User: The target is an acyl-CoA thioester hydrolase from Reichenbachiella: MEYIEASISVRARFSEVDAMGVVWHGNYLKYFEDGREHLGETSNMSYMDIAKRGYFVPIVTAHVDYKSPLTFGDRIQITCRLIKSRSAKLIHEYEVKNLENNKVSCLGRTEQVFLNADTKELELTYPSFYEEWIGKTAWSTEA

The starting binder is a nanobody: DVQLVESGGGLVQPGGSLRLSCAASESILGSYLAAWYRQGPGEQRELVAVISSSGLKGYADSVKGRFTISRDNAKNMVYLLMSNLRPEDTAVYYCNRLGEGPWGQGTQVTVSS

Folding the sequences together gives this model.
């Protein structure tokens, strides 16, 4: 498996906590977005870079596995991996880790596709600019 | 274990039509991108059409305007309506999730004059 990854740390906010005193399950998708955007920025392939080339990248699949809760004020580390694929998909994997107790709070996976902004058609292959970026990227390997 | 069964292939004259069907043993296709691929004699398998769970579609240039992909999420079925068939469309056709394996047996489409 070939991938690139980046991590960011944030604190769980009061406004993210539900009536049970834990981070509401829907806010984990926002943590995924934070991780995904940070990875795009550090690897020079953000949503804005893709949008400027005339494409949207809608999410078509999301899987979320909730392991342990987060509470207000917890420091959390969000790690996002982009998994190298031969298919014209953006495959991201996420780990949300509670740094206060070193437990994994959530694991996730999303898949996105390239949608041509003008024609509204799905692309069957990576756009050429993205294929070039794949070729220049220093992929890590995990056995 | 998901099983994919392609059907609807056959022998057809140039200009003819066929409708391929893909059945999955589980509802897994209903939540993912579904795709049709084809593999001609001595060729690599190529992607010809994709459809999202919400109905967004994409086609290879070689089939655009002639093939229509569709899905019935309630029946966990995906279809490929092939019109105005040409000899170069001769191939074994496979369905799958985009970029996924394993592959089924496929269904043979033969277009001969």
């Amino acid at each position: 498996m070939e991938y690139i990854e980046a991590s960011i740390s944030v604190r769980a906010r009061f406004s993210e906590v539900d009536a049970m005193g834990v981070v509401w399950h829907g806010n984990y998708l926002k943590y995924f977005e934070d991780g995904r955007e940070h990875l795009g920025e550090t690897s020079n392939m953000s949503y804005m870079d893709i949008a400027k080339r005339g494409y949207f990248v809608p999410i078509v699949t999301a899987h979320v596995d909730y392991k342990s809760p987060l509470t207000f004020g917890d420091r959390i580390q969000i790690t996002c991996r982009l998994i190298k694929s031969r298919s014209a998909k953006l495959i991201h994997e996420y780990e949300v880790k509670n740094l206060e107790n070193n437990k994994v709070s959530c694991l996730g996976r999303t898949e996105q596709v390239f949608l041509n902004a003008d024609t509204k058609e799905l692309e069957l292959t990576y756009p050429s600019f993205y294929e070039e970026w794949i070729g220049k990227t220093a992929w890590s390997t995990e056995a | 274990d998901v099983q994919l069964v392609e059907s609807g292939g056959g022998l057809v004259q140039p200009g003819g039509s066929l409708r391929l069907s893909c059945a999955a043993s589980e509802s897994i296709l209903g939540s993912y991108l579904a795709a049709w691929y084809r593999q001609g004699p001595g060729e690599q398998r190529e992607l010809v059409a994709v459809i999202s769970s919400s109905g967004l579609k994409g086609y290879a240039d070689s089939v655009k305007g002639r093939f229509t992909i569709s899905r019935d999420n309630a029946k966990n079925m995906v279809y490929l309506l092939m019109s105005n068939l040409r000899p170069e469309d001769t191939a074994v056709y496979y369905c799958n999730r985009l970029g996924e394996g394993p592959w089924g047996q496929g269904t043979q489409v033969t277009v001969s004059s």

Where do they meet?

Advisor: The site spans target strand residues, including V60, T61, E111 and V113, and loops carrying S87, K89 and E121 to L124. The binder approaches with all three CDR loops and some framework, including K64, which forms a salt bridge with target E121. Numbering is sequential along each chain, without an antibody scheme. All structures here are computed, and the binding outcomes are predictions drawn from them, not measurements.

User: Each candidate alters the best design so far and is compared with it. Choose beneficial, detrimental or neutral for V to W at position 50, K to Y at 57 and L to W at 98.

Advisor: Strongly detrimental, as predicted. The original V50 in CDR2 rests against target L122 and L124, K57 hydrogen-bonds to target L122 backbone to backbone, and L98 in CDR3 touches target K89. With three aromatics added, no reliable complex emerges. Crowding is plausible, but no single substitution can be blamed.

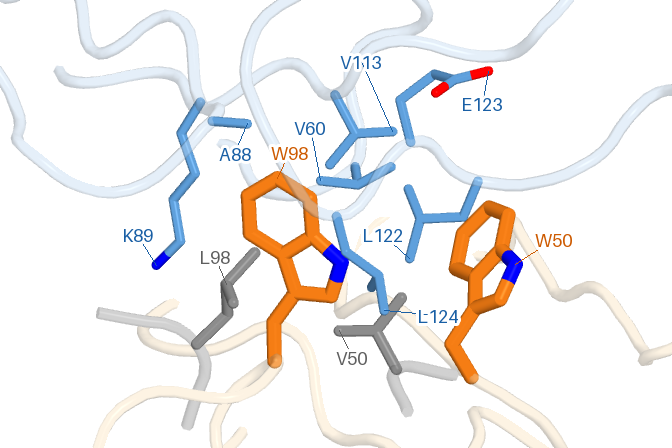
L to W at 98 and V to W at 50, with old side chains gray, new ones orange and target residues, including K89, L122 and L124, blue. Only one of the repeated predictions is pictured each time, with dashes for its possible hydrogen bonds; the description keeps to bonds found in a majority of the models.

User: Do S to N at position 52, Y to F at 59 and L to P at 98 make the binder stickier?

Advisor: No, it is predicted to be far less sticky. S52 and Y59 only graze target L122 and L124 respectively, while L98 makes a backbone hydrogen bond to target K89. Proline lacks an amide hydrogen and restricts the backbone, which might disturb that bond, though the variant's placement is too uncertain to tell.

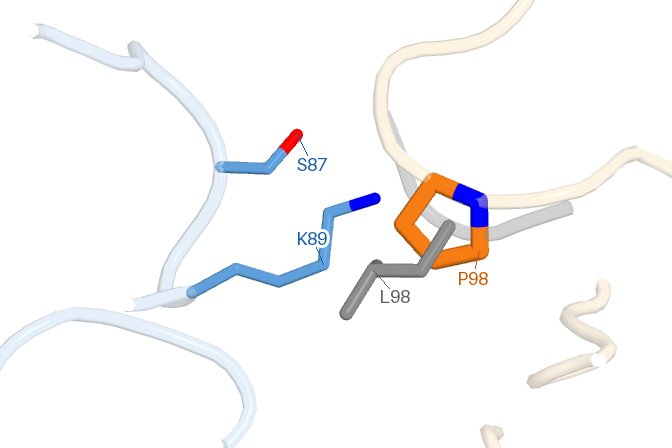
L to P at 98, overlaid on the earlier pose near target S87 and K89.

User: Good or bad for binding: L to F at both positions 33 and 56?

Advisor: Very bad, by prediction. L33 in CDR1 nestles against target V60, K89 and V113, and L56 in CDR2 meets target L122. The variant finds no dependable fit. Both positions stay hydrophobic, so the shape of the rigid rings may be the difficulty.

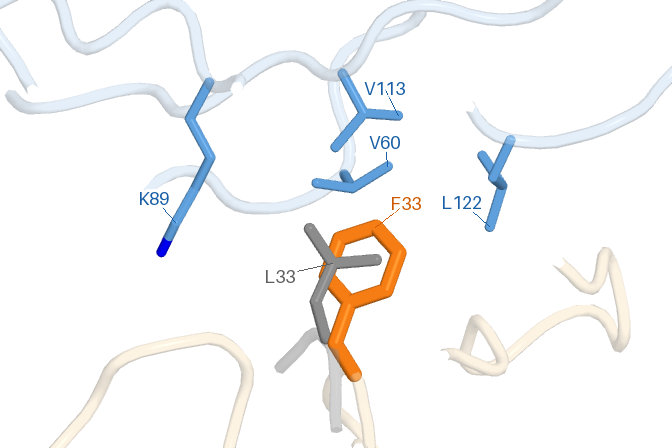
L to F at 33, near target V60, K89 and V113.

User: Which way does binding move with L to H at position 56, Y to W at 59 and L to I at 98?

Advisor: Sharply downward in the prediction. Histidine puts a polar ring where leucine meets target L122, tryptophan enlarges a residue skimming target L124, and isoleucine branches closer to the backbone beside target K89. No trustworthy complex shows which matters.

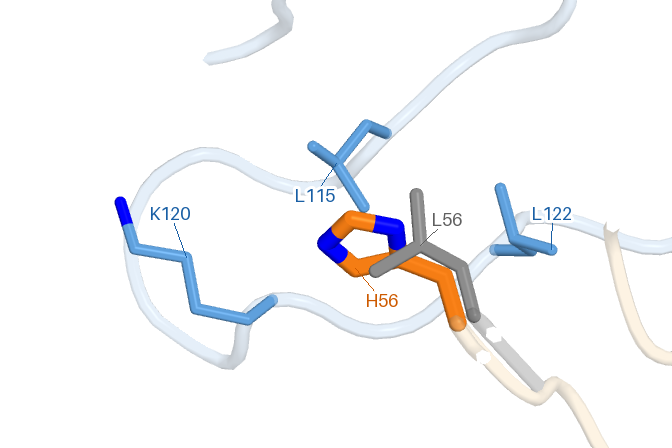
L to H at 56, near target L115, K120 and L122.

User: Is a candidate with K to W at position 57, G to R at 58 and E to W at 100 worth pursuing?

Advisor: No, it is expected to bind far worse. It enlarges K57 and G58, both beside target L122, and removes the acid that forms a salt bridge with target K89. Its docking is unresolved, so new contacts are unknown.

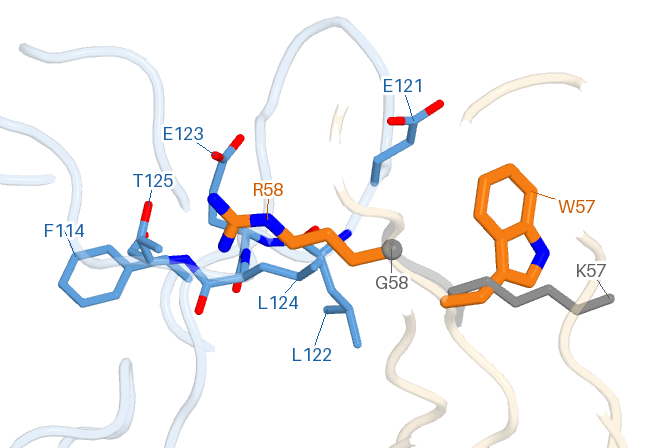
G to R at 58 and K to W at 57, overlaid on the earlier pose near target E121 to L124.

User: What is the expected outcome of L to F at position 33, K to H at 57 and G to F at 58?

Advisor: Likely severely impaired, with no settled binding arrangement. Rings replace the leucine against target V60 and V113, the lysine beside target L122, and a glycine that brushes target L122 and L124. Phenylalanine at 33 appears in a second setback, again with company.

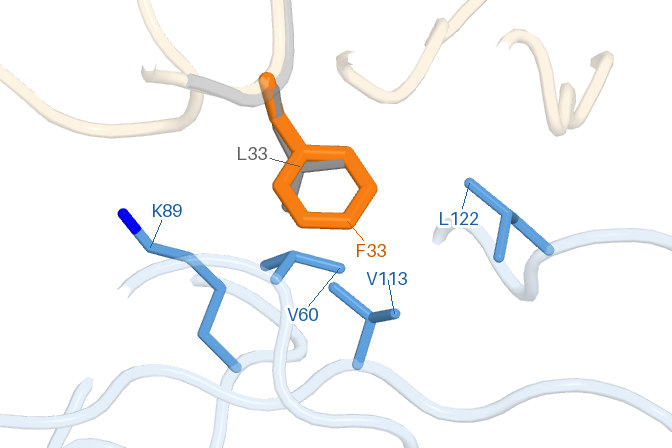
L to F at 33, overlaid on the earlier pose near target V60, K89 and V113.

User: How would you label V to I at position 50, G to P at 58 and L to H at 98?

Advisor: Predicted to be heavily detrimental. Isoleucine adds a carbon against target L122 and L124, proline stiffens a flexible spot nearby, and histidine brings polarity beside target K89. Without a credible complex, the cause stays open.

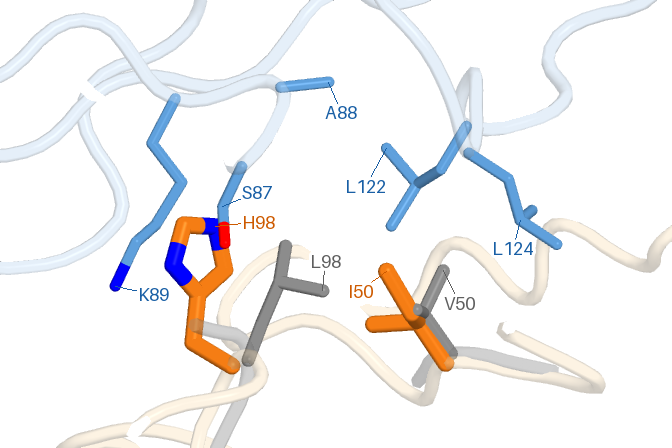
L to H at 98 and V to I at 50, overlaid on the earlier pose near target K89, L122 and L124.

User: Is the binder stickier with S to E at position 31 and G to Y at 99?

Advisor: No, much less sticky in the model. S31 lightly contacts target V60 and T61, and G99 makes a backbone hydrogen bond to target S87. Tyrosine may be too large for that close approach, but the variant cannot be placed reliably, and the new charge could also matter.

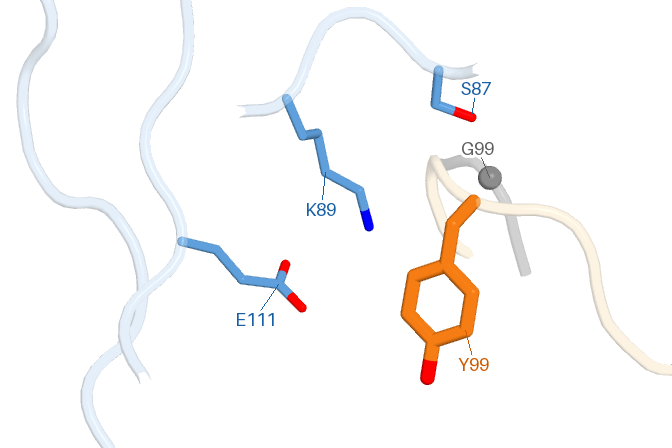
G to Y at 99, overlaid on the earlier pose near target S87, K89 and E111.

User: Good or bad: L to I at position 33, K to T at 57 and L to W at 98?

Advisor: Good, by prediction, and it becomes the best design so far. W98 keeps the backbone bond to target K89 and spreads across target S87, A88, K89, L122 and L124, spanning both loops. I33 retains only target V60, while T57 preserves the backbone bond to target L122. Binder E100 gains a salt bridge with target R109, and L56 leaves target L122. The broad indole ring is a plausible contributor, although it is not isolated. Its earlier setback evidently depends on the accompanying residues.

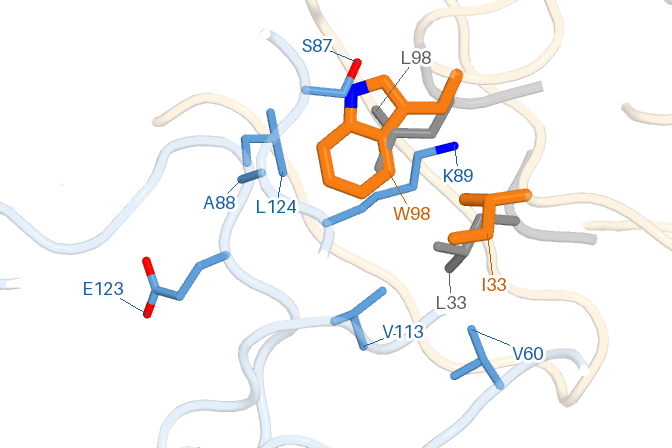
L to W at 98 and L to I at 33, near target V60, S87, A88, K89 and L124.

User: In which direction do S to N at position 31, S to T at 52 and S to V at 54 take binding?

Advisor: Upward, the prediction says, so all three carry forward. T52 extends serine's contact with target V60 to V113, probably through its extra methyl group. N31 still only skims target T61 and H63, and V54 newly grazes target V60. Binder R97 gains a backbone bond to target K89, while T57 loses its bond to target L122 and W98 loses contact there too.

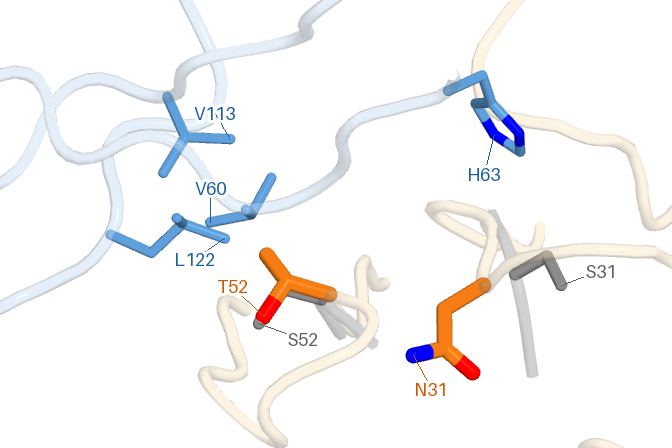
S to T at 52 and S to N at 31, near target V60, H63 and V113.

User: Are G to E at position 30 and V to T at 54 worth pursuing?

Advisor: Not for binding, which is predicted to be about unchanged. Neither residue at 30 holds a target contact, and threonine brushes target V60 as valine does. These peripheral positions seem to tolerate added polarity. The best design so far stays.

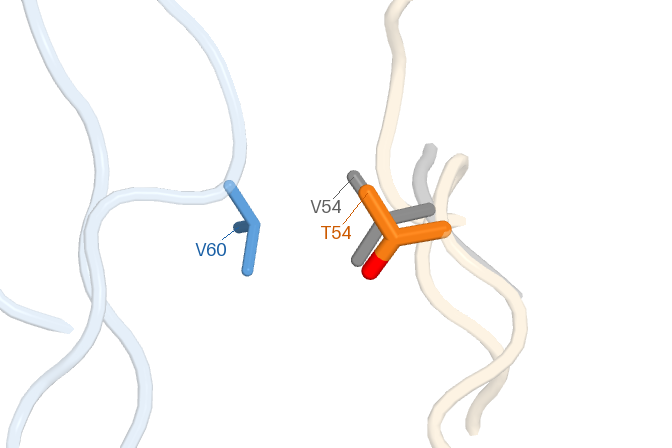
V to T at 54, near target V60.

User: Report the expected outcome of L to E at position 56 and G to L at 99.

Advisor: Likely greatly impaired. E56 keeps leucine's contact with target L115, but placing a charge against a hydrocarbon may be costly. Position 99 shifts its light touch from target S87 to K89. T57 and W98 recover target L122, while R97 loses its backbone bond and E100 both salt bridges.

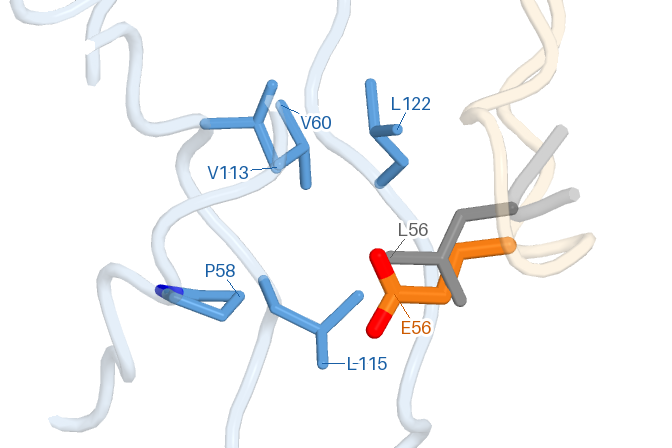
L to E at 56, near target V60, L115 and L122.

User: Beneficial, detrimental or neutral: Y to N at position 32 and E to G at 100?

Advisor: Detrimental, as predicted. Position 32 grazes target T61 either way. Glycine gives up E100's contact with target K89 and its salt bridges to K89 and R109, though it also removes a repulsion from target E111. CDR2 shifts too: T52 leaves target V113, S53 loses its hydrogen bond to the target V60 backbone, and L56 trades target L115 for L122. The cost may be spread across these losses.

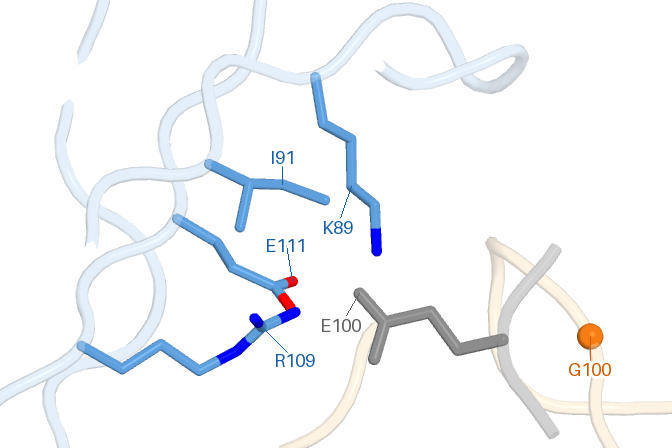
E to G at 100, near target K89, R109 and E111.

User: Do N to D at position 31, V to I at 50 and T to G at 52 add stickiness?

Advisor: No, modelled stickiness falls steeply. D31 loses its light contact with target T61 and H63, and I50 touches the same target leucines as valine. G52 abandons target V60 and V113, perhaps leaving a hydrophobic gap. Hydrogen bonds from binder S53, R97 and W98 also disappear, despite some contacts gained elsewhere.

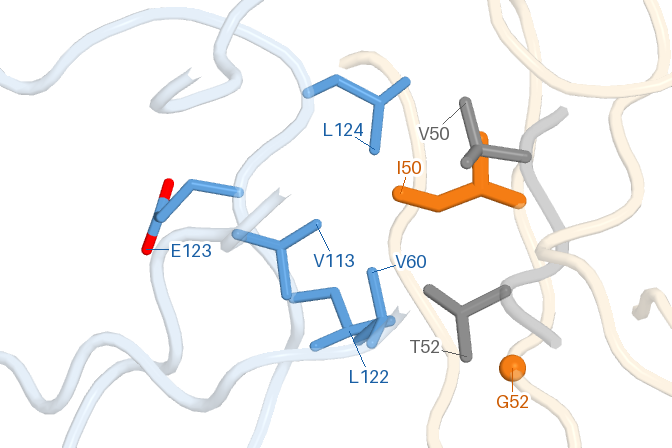
V to I at 50 and T to G at 52, near target V60, V113, L122 and L124.

User: Are G to R at position 30, V to F at 50 and Y to W at 59 good or bad?

Advisor: Very bad, in the prediction, and no convincing complex forms. G30 has no lasting contact to lose, while V50 and Y59 both lie by target L124. Every enlargement of V50 accompanies a large decline, suggesting limited room, though none comes alone.

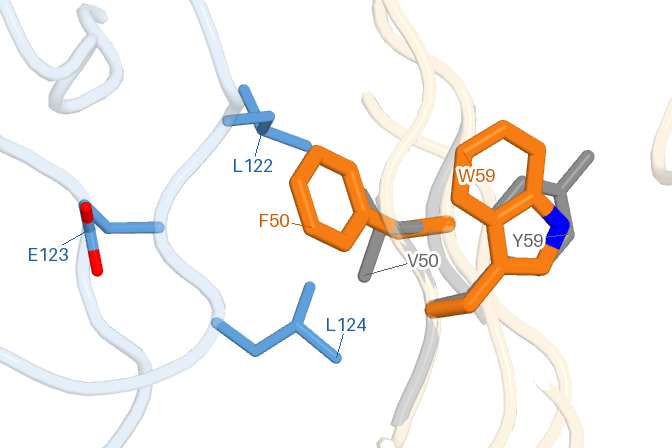
V to F at 50 and Y to W at 59, overlaid on the earlier pose near target L122 to L124.

User: Where does binding go with L to I at position 56 and G to T at 99?

Advisor: Upward by prediction, giving a new best design so far. I56 reaches both target L115 and L122, where leucine reaches only L115, suggesting a better fit. T99 lightly meets target K89 as well as S87, and W98 regains target L122. E100 loses both salt bridges along with its repulsion from target E111, so those bridges appear dispensable here.

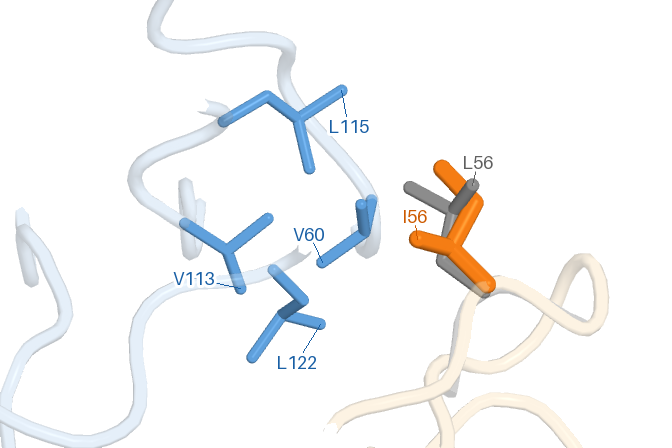
L to I at 56, near target L115 and L122.

User: Is S to R at position 53 with I to V at 56 worth pursuing?

Advisor: No, computed binding is far worse. Arginine loses serine's hydrogen bond to the target V60 backbone and finds no replacement. The shorter valine keeps target L122 but misses L115. Binder N31 loses hydrogen bonds to target A62 and H63, and I33 leaves target E111. T57 regains its backbone bond and W98 reaches target V113, apparently without compensating.

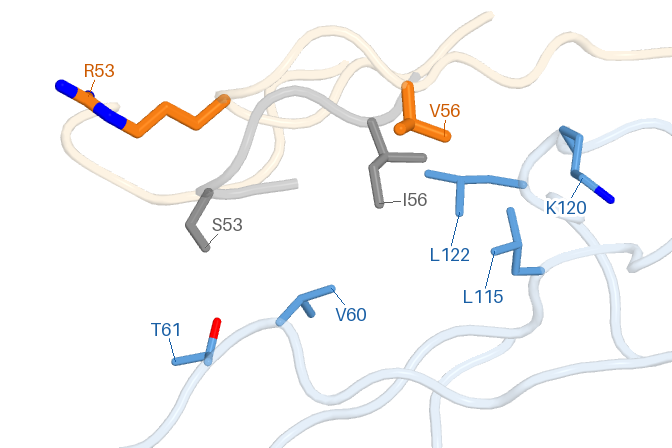
I to V at 56 and S to R at 53, near target V60, L115 and L122.

User: Which design is best overall?

Advisor: The one carrying N31, I33, T52, V54, I56, T57, W98 and T99, predicted to bind far better than the start, with a confidently modelled interface: DVQLVESGGGLVQPGGSLRLSCAASESILGNYIAAWYRQGPGEQRELVAVITSVGITGYADSVKGRFTISRDNAKNMVYLLMSNLRPEDTAVYYCNRWTEGPWGQGTQVTVSS

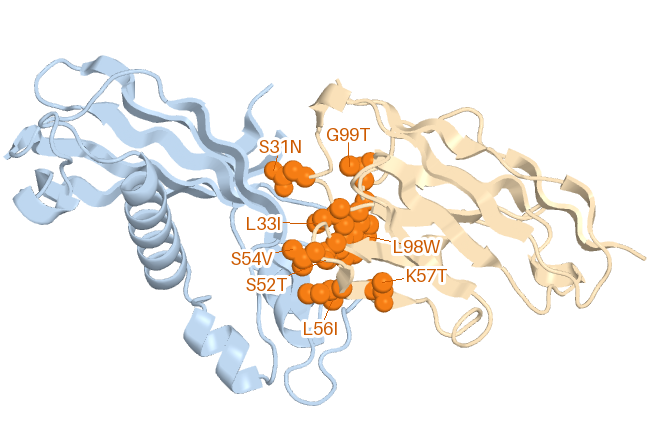
The whole final complex, with the target pale blue, the binder pale orange and side chains that differ from the start as orange spheres.

User: What does this target want from a binder?

Advisor: The predictions favor closely fitted hydrophobic side chains. Binder W98 spans the target's S87 to K89 loop and its L122 and L124. Smaller branched residues cover the rest: I33 and T52 at target V60, V50 and L47 at target L124, and I56 between target L115 and L122.

They also favor compact polar groups, with N31 bonding to target A62 and H63 and S53 to the target V60 backbone. The backbones of R97 and W98 bond to target K89, and binder K64 keeps its salt bridge with target E121.

Designs fare poorly with aromatics at 33, 50 or 56, a charge at 53 or 56, glycine at 52, or replacements for G58, and threonine at 99 appears preferable to leucine or tyrosine. Because the substitutions come in groups, these preferences are inferences rather than isolated effects.